# A nanobody against a c-type cytochrome

The target is a c-type cytochrome from Alphaproteobacteria, related to methanol metabolism.

Target sequence: MQPDGTTDWATFNGFRRYSGNCLACHGPDGAGSSFGPALMESLKVLTYEQFYEVVVNGKTDVNTATTLKMPALGTDRNVMCYIDDIYAYLKARSDRAIGPGRPAKHDPKPPEAAEAEAACMAD

Starting nanobody, numbered sequentially along the chain: QVQLVESGGGLVQAGGSLRLSCAASGSISSFLVIGWYRQAPGKQRELVAAIRRGSNPHYADSVKGRFTLSRDNAKNTVYLQMNSLKPEDTAVYYCNVAEGQSYWGQGTQVTVSS

Every structure and binding outcome here is a model's prediction, and none has been measured.

1. We begin with A98N in the binder's CDR3, where the alanine rests against G74 in a target loop. This candidate is superior to the start by the score and becomes the running best. The asparagine keeps G74 and also reaches T75, although the binder's S102 loses its hydrogen bond to target N57. Covering more of the loop probably outweighs that loss.

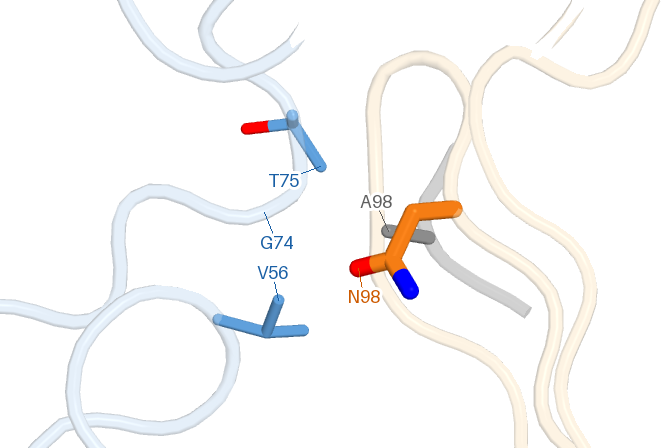
A98N near target V56, G74 and T75, with the old side chain in gray, the new one in orange and target residues in blue. Only one of the repeated predictions is pictured each time, with dashes for its possible hydrogen bonds; the text counts only contacts that most of the models share.

2. Now to CDR1, for L32E. The binder's leucine lies against target T75, R77 and M80. The substitution is predicted to destabilize the complex severely, and we keep leucine. The model cannot place this candidate with confidence, so we have no new contacts to read. Glutamate might have paired with R77, but it presumably cannot replace a nonpolar surface against methionine.

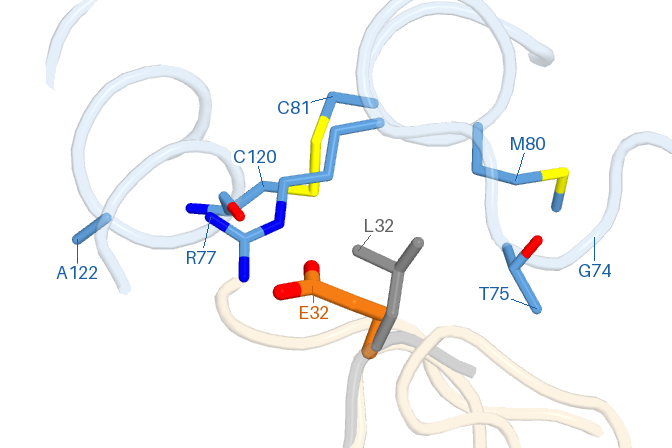
L32E laid onto the earlier design's pose, near target T75, R77 and M80.

3. L32V offers those same target residues, T75, R77 and M80, a smaller hydrophobic side chain. In silico, it underperforms the running best by a wide margin and is dropped. Again no reliable binding arrangement emerges. Valine is shorter and branches closer to the backbone, which suggests that this spot needs leucine's reach as well as its nonpolar character.

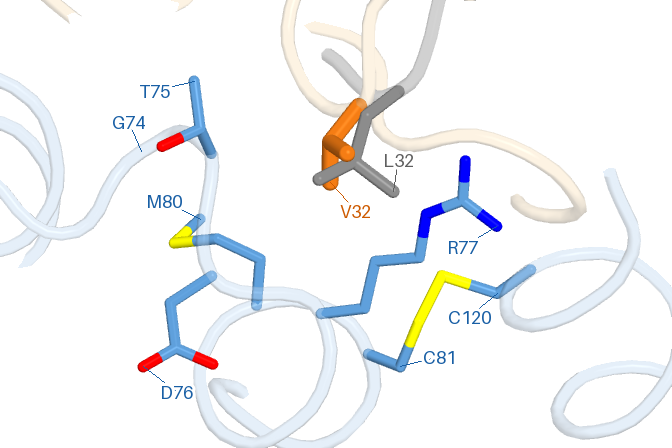
L32V with target T75, R77 and M80 among the surrounding residues.

4. Back in CDR3, N98R replaces the asparagine that sits against target G74 and T75. By the score, this candidate is far inferior, so asparagine stays. Its position on the target is too uncertain to interpret. A long, charged arginine may simply be hard to accommodate so close to the loop's backbone.

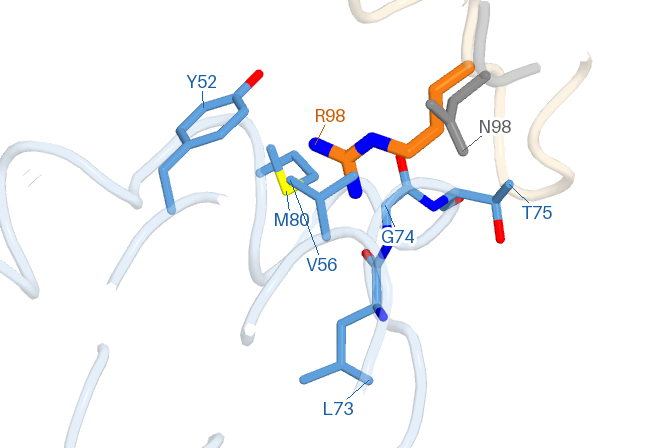
N98R superimposed on the earlier design's pose, near target V56, G74, T75 and M80.

5. Next is G54P in CDR2, where the binder's glycine only grazes A116 and A119 on a target helix. The prediction is a strongly destabilized complex, and glycine is retained. There is no trustworthy model of the new contacts. Glycine allows backbone angles that proline's ring forbids, so the substitution may distort the turn beside the binder's R52 and R53, both of which engage the target.

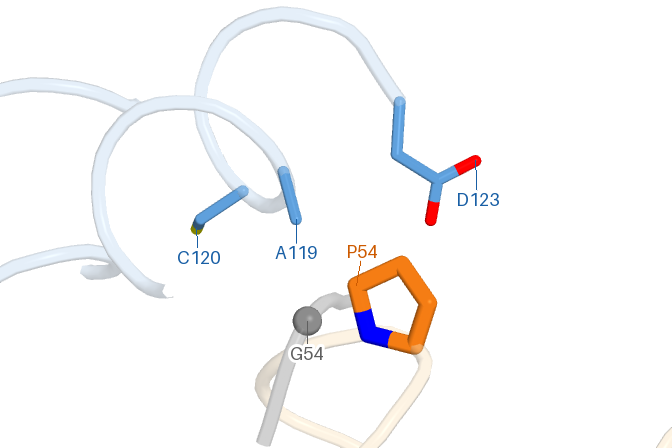
G54P beside target A119, C120 and D123.

6. One residue earlier, we have R53K. The binder's arginine leans on target C120 and hydrogen-bonds to the backbone of C120 and A122, while sitting near the like charge of R77. This candidate outperforms the running best in silico and takes its place, carrying A98N along. Lysine still touches C120 and is still near R77, but its backbone hydrogen bonds go to A122 and D123. Since the like-charge pairing remains, the gain may come from lysine's compact tip fitting the end of the target chain better.

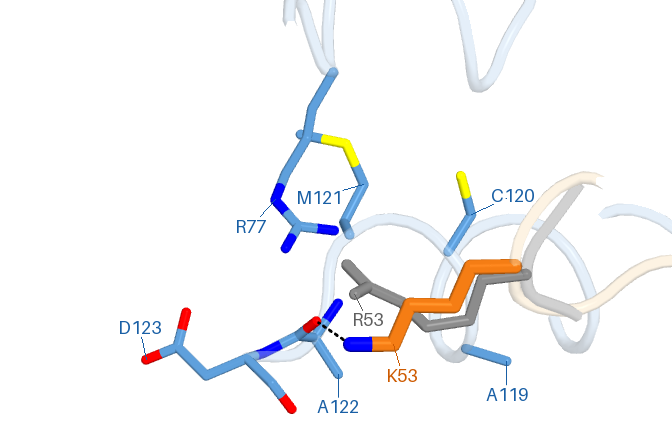
R53K among target R77, C120, A122 and D123.

7. In CDR1, V33L lengthens a binder side chain that contacts target Y52 and M80. The substitution is predicted to stabilize the complex, and it joins A98N/R53K in the running best. Leucine keeps M80 and trades Y52 for V56 and G74. Elsewhere, the binder's E99 gains a salt bridge to target R77, and its R52 stops packing against M80. Leucine probably fills the space between helix and loop more fully, though the new salt bridge may contribute too.

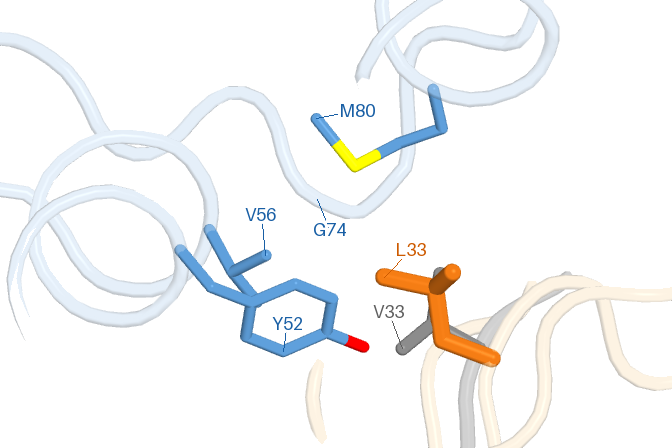
V33L surrounded by target Y52, V56, G74 and M80.

8. R52K changes a CDR2 arginine that forms a salt bridge with target D84, lies against C81 and C120, and hydrogen-bonds to the backbone of M80. The candidate is about level by the score, so the running best keeps arginine. Lysine preserves the salt bridge and both cysteine contacts, giving up only the hydrogen bond. That bond therefore seems dispensable, and a long side chain with a positive tip appears sufficient.

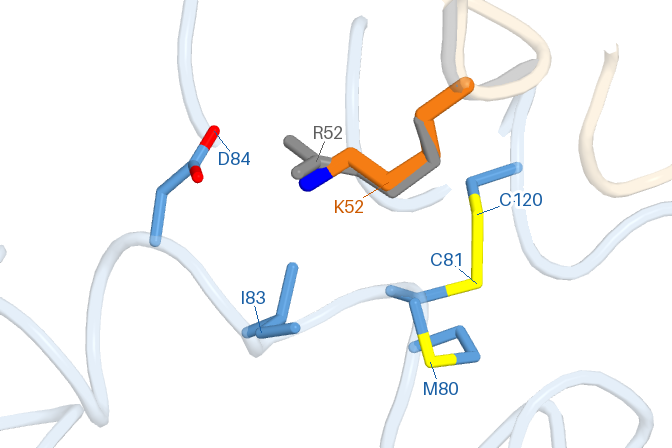
R52K with target M80, C81, D84 and C120.

9. We return to L32V, now on the V33L/R53K/A98N background, where the binder's L32 still touches target T75, R77 and M80. The candidate is inferior by the score, though less drastically than before, and is set aside. This time we can see the contacts: valine holds on to R77 alone. The binder's K53 picks up target A119, while its R52 loses the hydrogen bond to M80. Losing both T75 and M80 at position 32 supports the idea that valine is too short.

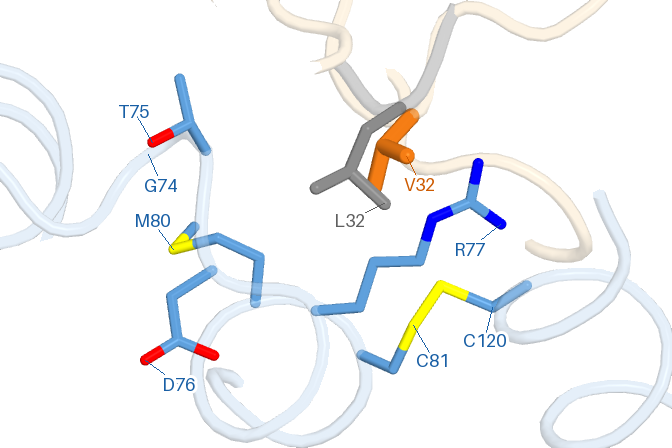
L32V on the V33L/R53K/A98N background, near target T75, R77 and M80.

10. N98A restores the original alanine in place of the asparagine that contacts target G74 and T75. It underperforms in silico, and asparagine remains. Alanine makes only glancing contact with either residue. This agrees with our first candidate and suggests that asparagine's extra length still matters after the changes at binder positions 33 and 53.

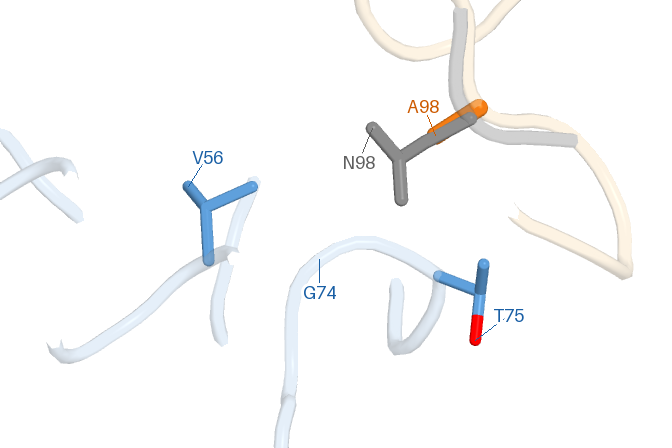
N98A facing target V56, G74 and T75.

11. G54A adds a single methyl group to the CDR2 glycine that skims target A116 and A119. This is predicted to destabilize the complex greatly, so we stay with glycine. Yet alanine packs against A119, and the binder's R52 regains its packing on target M80. The contacts do not explain the result. Taken with proline, it suggests that the turn needs a backbone shape that glycine adopts most easily.

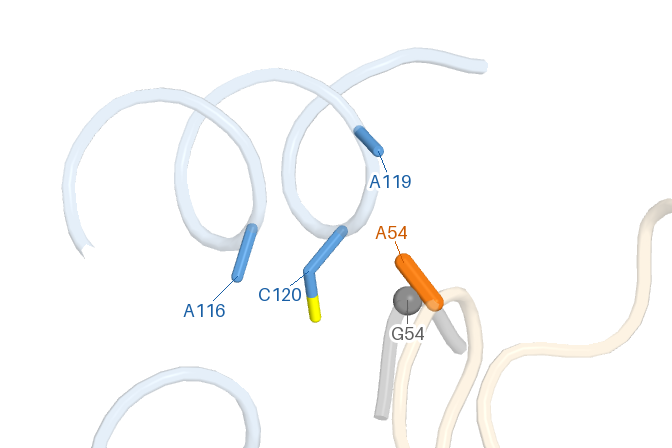
G54A next to target A116, A119 and C120.

12. With L32K, a positive charge replaces the CDR1 leucine that meets target T75, R77 and M80. The running best is far superior by the score and stands unchanged. The model finds no convincing placement for the candidate. Lysine has the length, but it lacks leucine's branched nonpolar end, and its charge may also be repelled by R77.

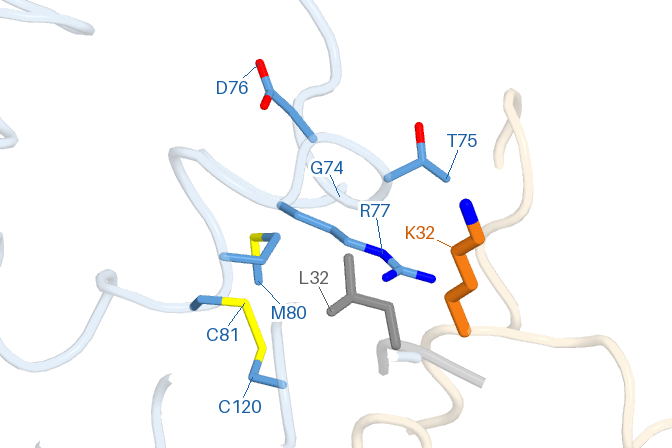
L32K in the neighborhood of target T75, R77 and M80.

13. L32Q puts a neutral, polar side chain in place of the same leucine, opposite target T75, R77 and M80. In silico, this candidate underperforms badly, and it is discarded. Its binding arrangement is also unresolved. Because glutamine is uncharged, charge alone is unlikely to account for the losses here; a hydrophobic group of the appropriate shape seems to be needed.

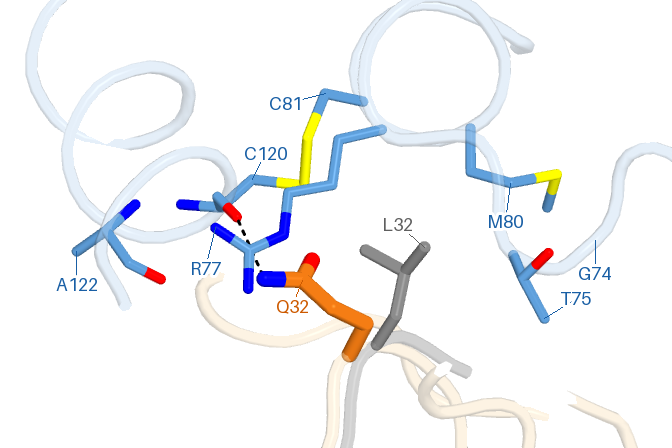
L32Q close to target T75, R77 and M80.

14. N98D turns the CDR3 amide lying against target G74 and T75 into a carboxylate of nearly the same shape. A large destabilization is predicted, and the running best keeps asparagine. No dependable contacts can be read. With size almost unchanged, the likely cause is the negative charge or the loss of a hydrogen-bond donor. Together with arginine and alanine, this points to a neutral side chain of moderate size.

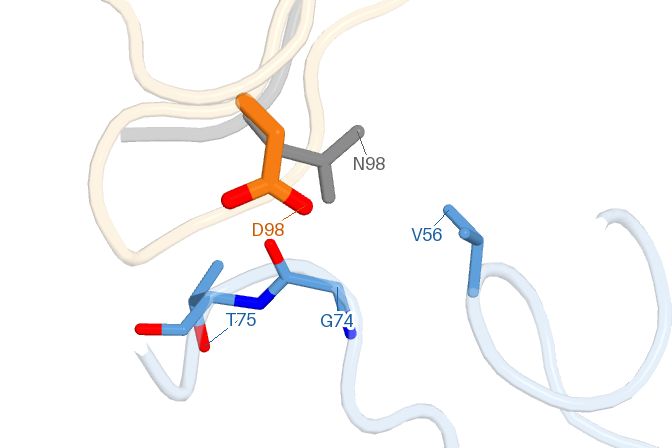
N98D overlaid on the earlier design's pose, near target V56, G74 and T75.

15. L32E comes up again, now alongside V33L/R53K/A98N, replacing the leucine's contacts with target T75, R77 and M80. The candidate is far inferior by the score and is not carried forward. As before, the model cannot settle on how it sits. The gains at other positions apparently do not make up for losing this hydrophobic contact.

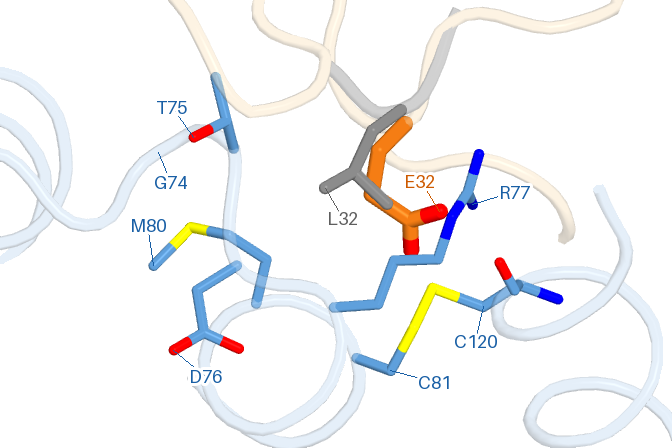
L32E on the V33L/R53K/A98N background, laid onto the earlier design's pose near target T75, R77 and M80.

16. K53I makes a CDR2 position hydrophobic. In the running best, this lysine touches target C120, hydrogen-bonds to the backbone of A122 and sits near the positive R77. The candidate underperforms heavily in silico, so lysine stays. Isoleucine keeps only the C120 contact, and the binder's R52 loses its packing on target C81. The like-charge pairing is gone, but so is the hydrogen bond, which suggests that reaching the target's backbone matters more than avoiding R77.

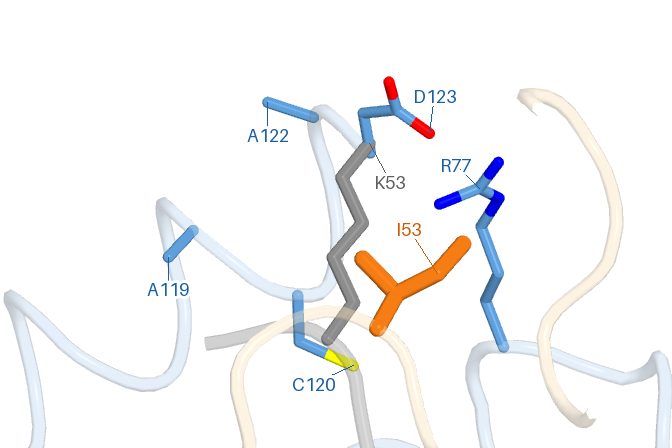
K53I with target R77, C120, A122 and D123.

The best design overall is V33L/R53K/A98N. It is far superior to the start by the score, and its predicted interface is moderately confident.

Final nanobody sequence: QVQLVESGGGLVQAGGSLRLSCAASGSISSFLLIGWYRQAPGKQRELVAAIRKGSNPHYADSVKGRFTLSRDNAKNTVYLQMNSLKPEDTAVYYCNVNEGQSYWGQGTQVTVSS

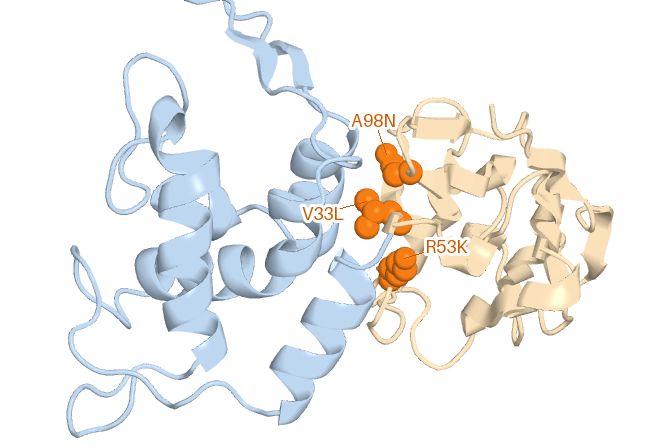
The whole final complex, with the target in pale blue, the binder in pale orange and the side chains that differ from the start as orange spheres.

So what does this target want from a binder? Around its M80, the predictions favor two leucines: binder L32 against target T75, R77 and M80, and binder L33 against V56, G74 and M80. Beside them, the target's G74–T75 loop is best served by the neutral asparagine at binder position 98, and its R77 pairs with binder E99.

In CDR2, the predictions favor long, positive side chains. Arginine or lysine at 52 reaches target D84 while lying against C81 and C120. At 53, lysine is preferred to arginine and hydrogen-bonds to the backbone near the target's C-terminus. Position 54 does best as glycine.

The rest of the modelled interface lies along the target helix from Y48 to N57. Binder L47, A50, H58 and A60 cover Y48, E49 and Y52, binder Y37 hydrogen-bonds to N57, and binder R45 forms a salt bridge with E53. These positions are not varied here, so their preferences remain open.

The predictions argue against shortening the side chain at binder position 32 or making it polar, against charge or a return to alanine at 98, against isoleucine at 53, and against even a methyl group at 54.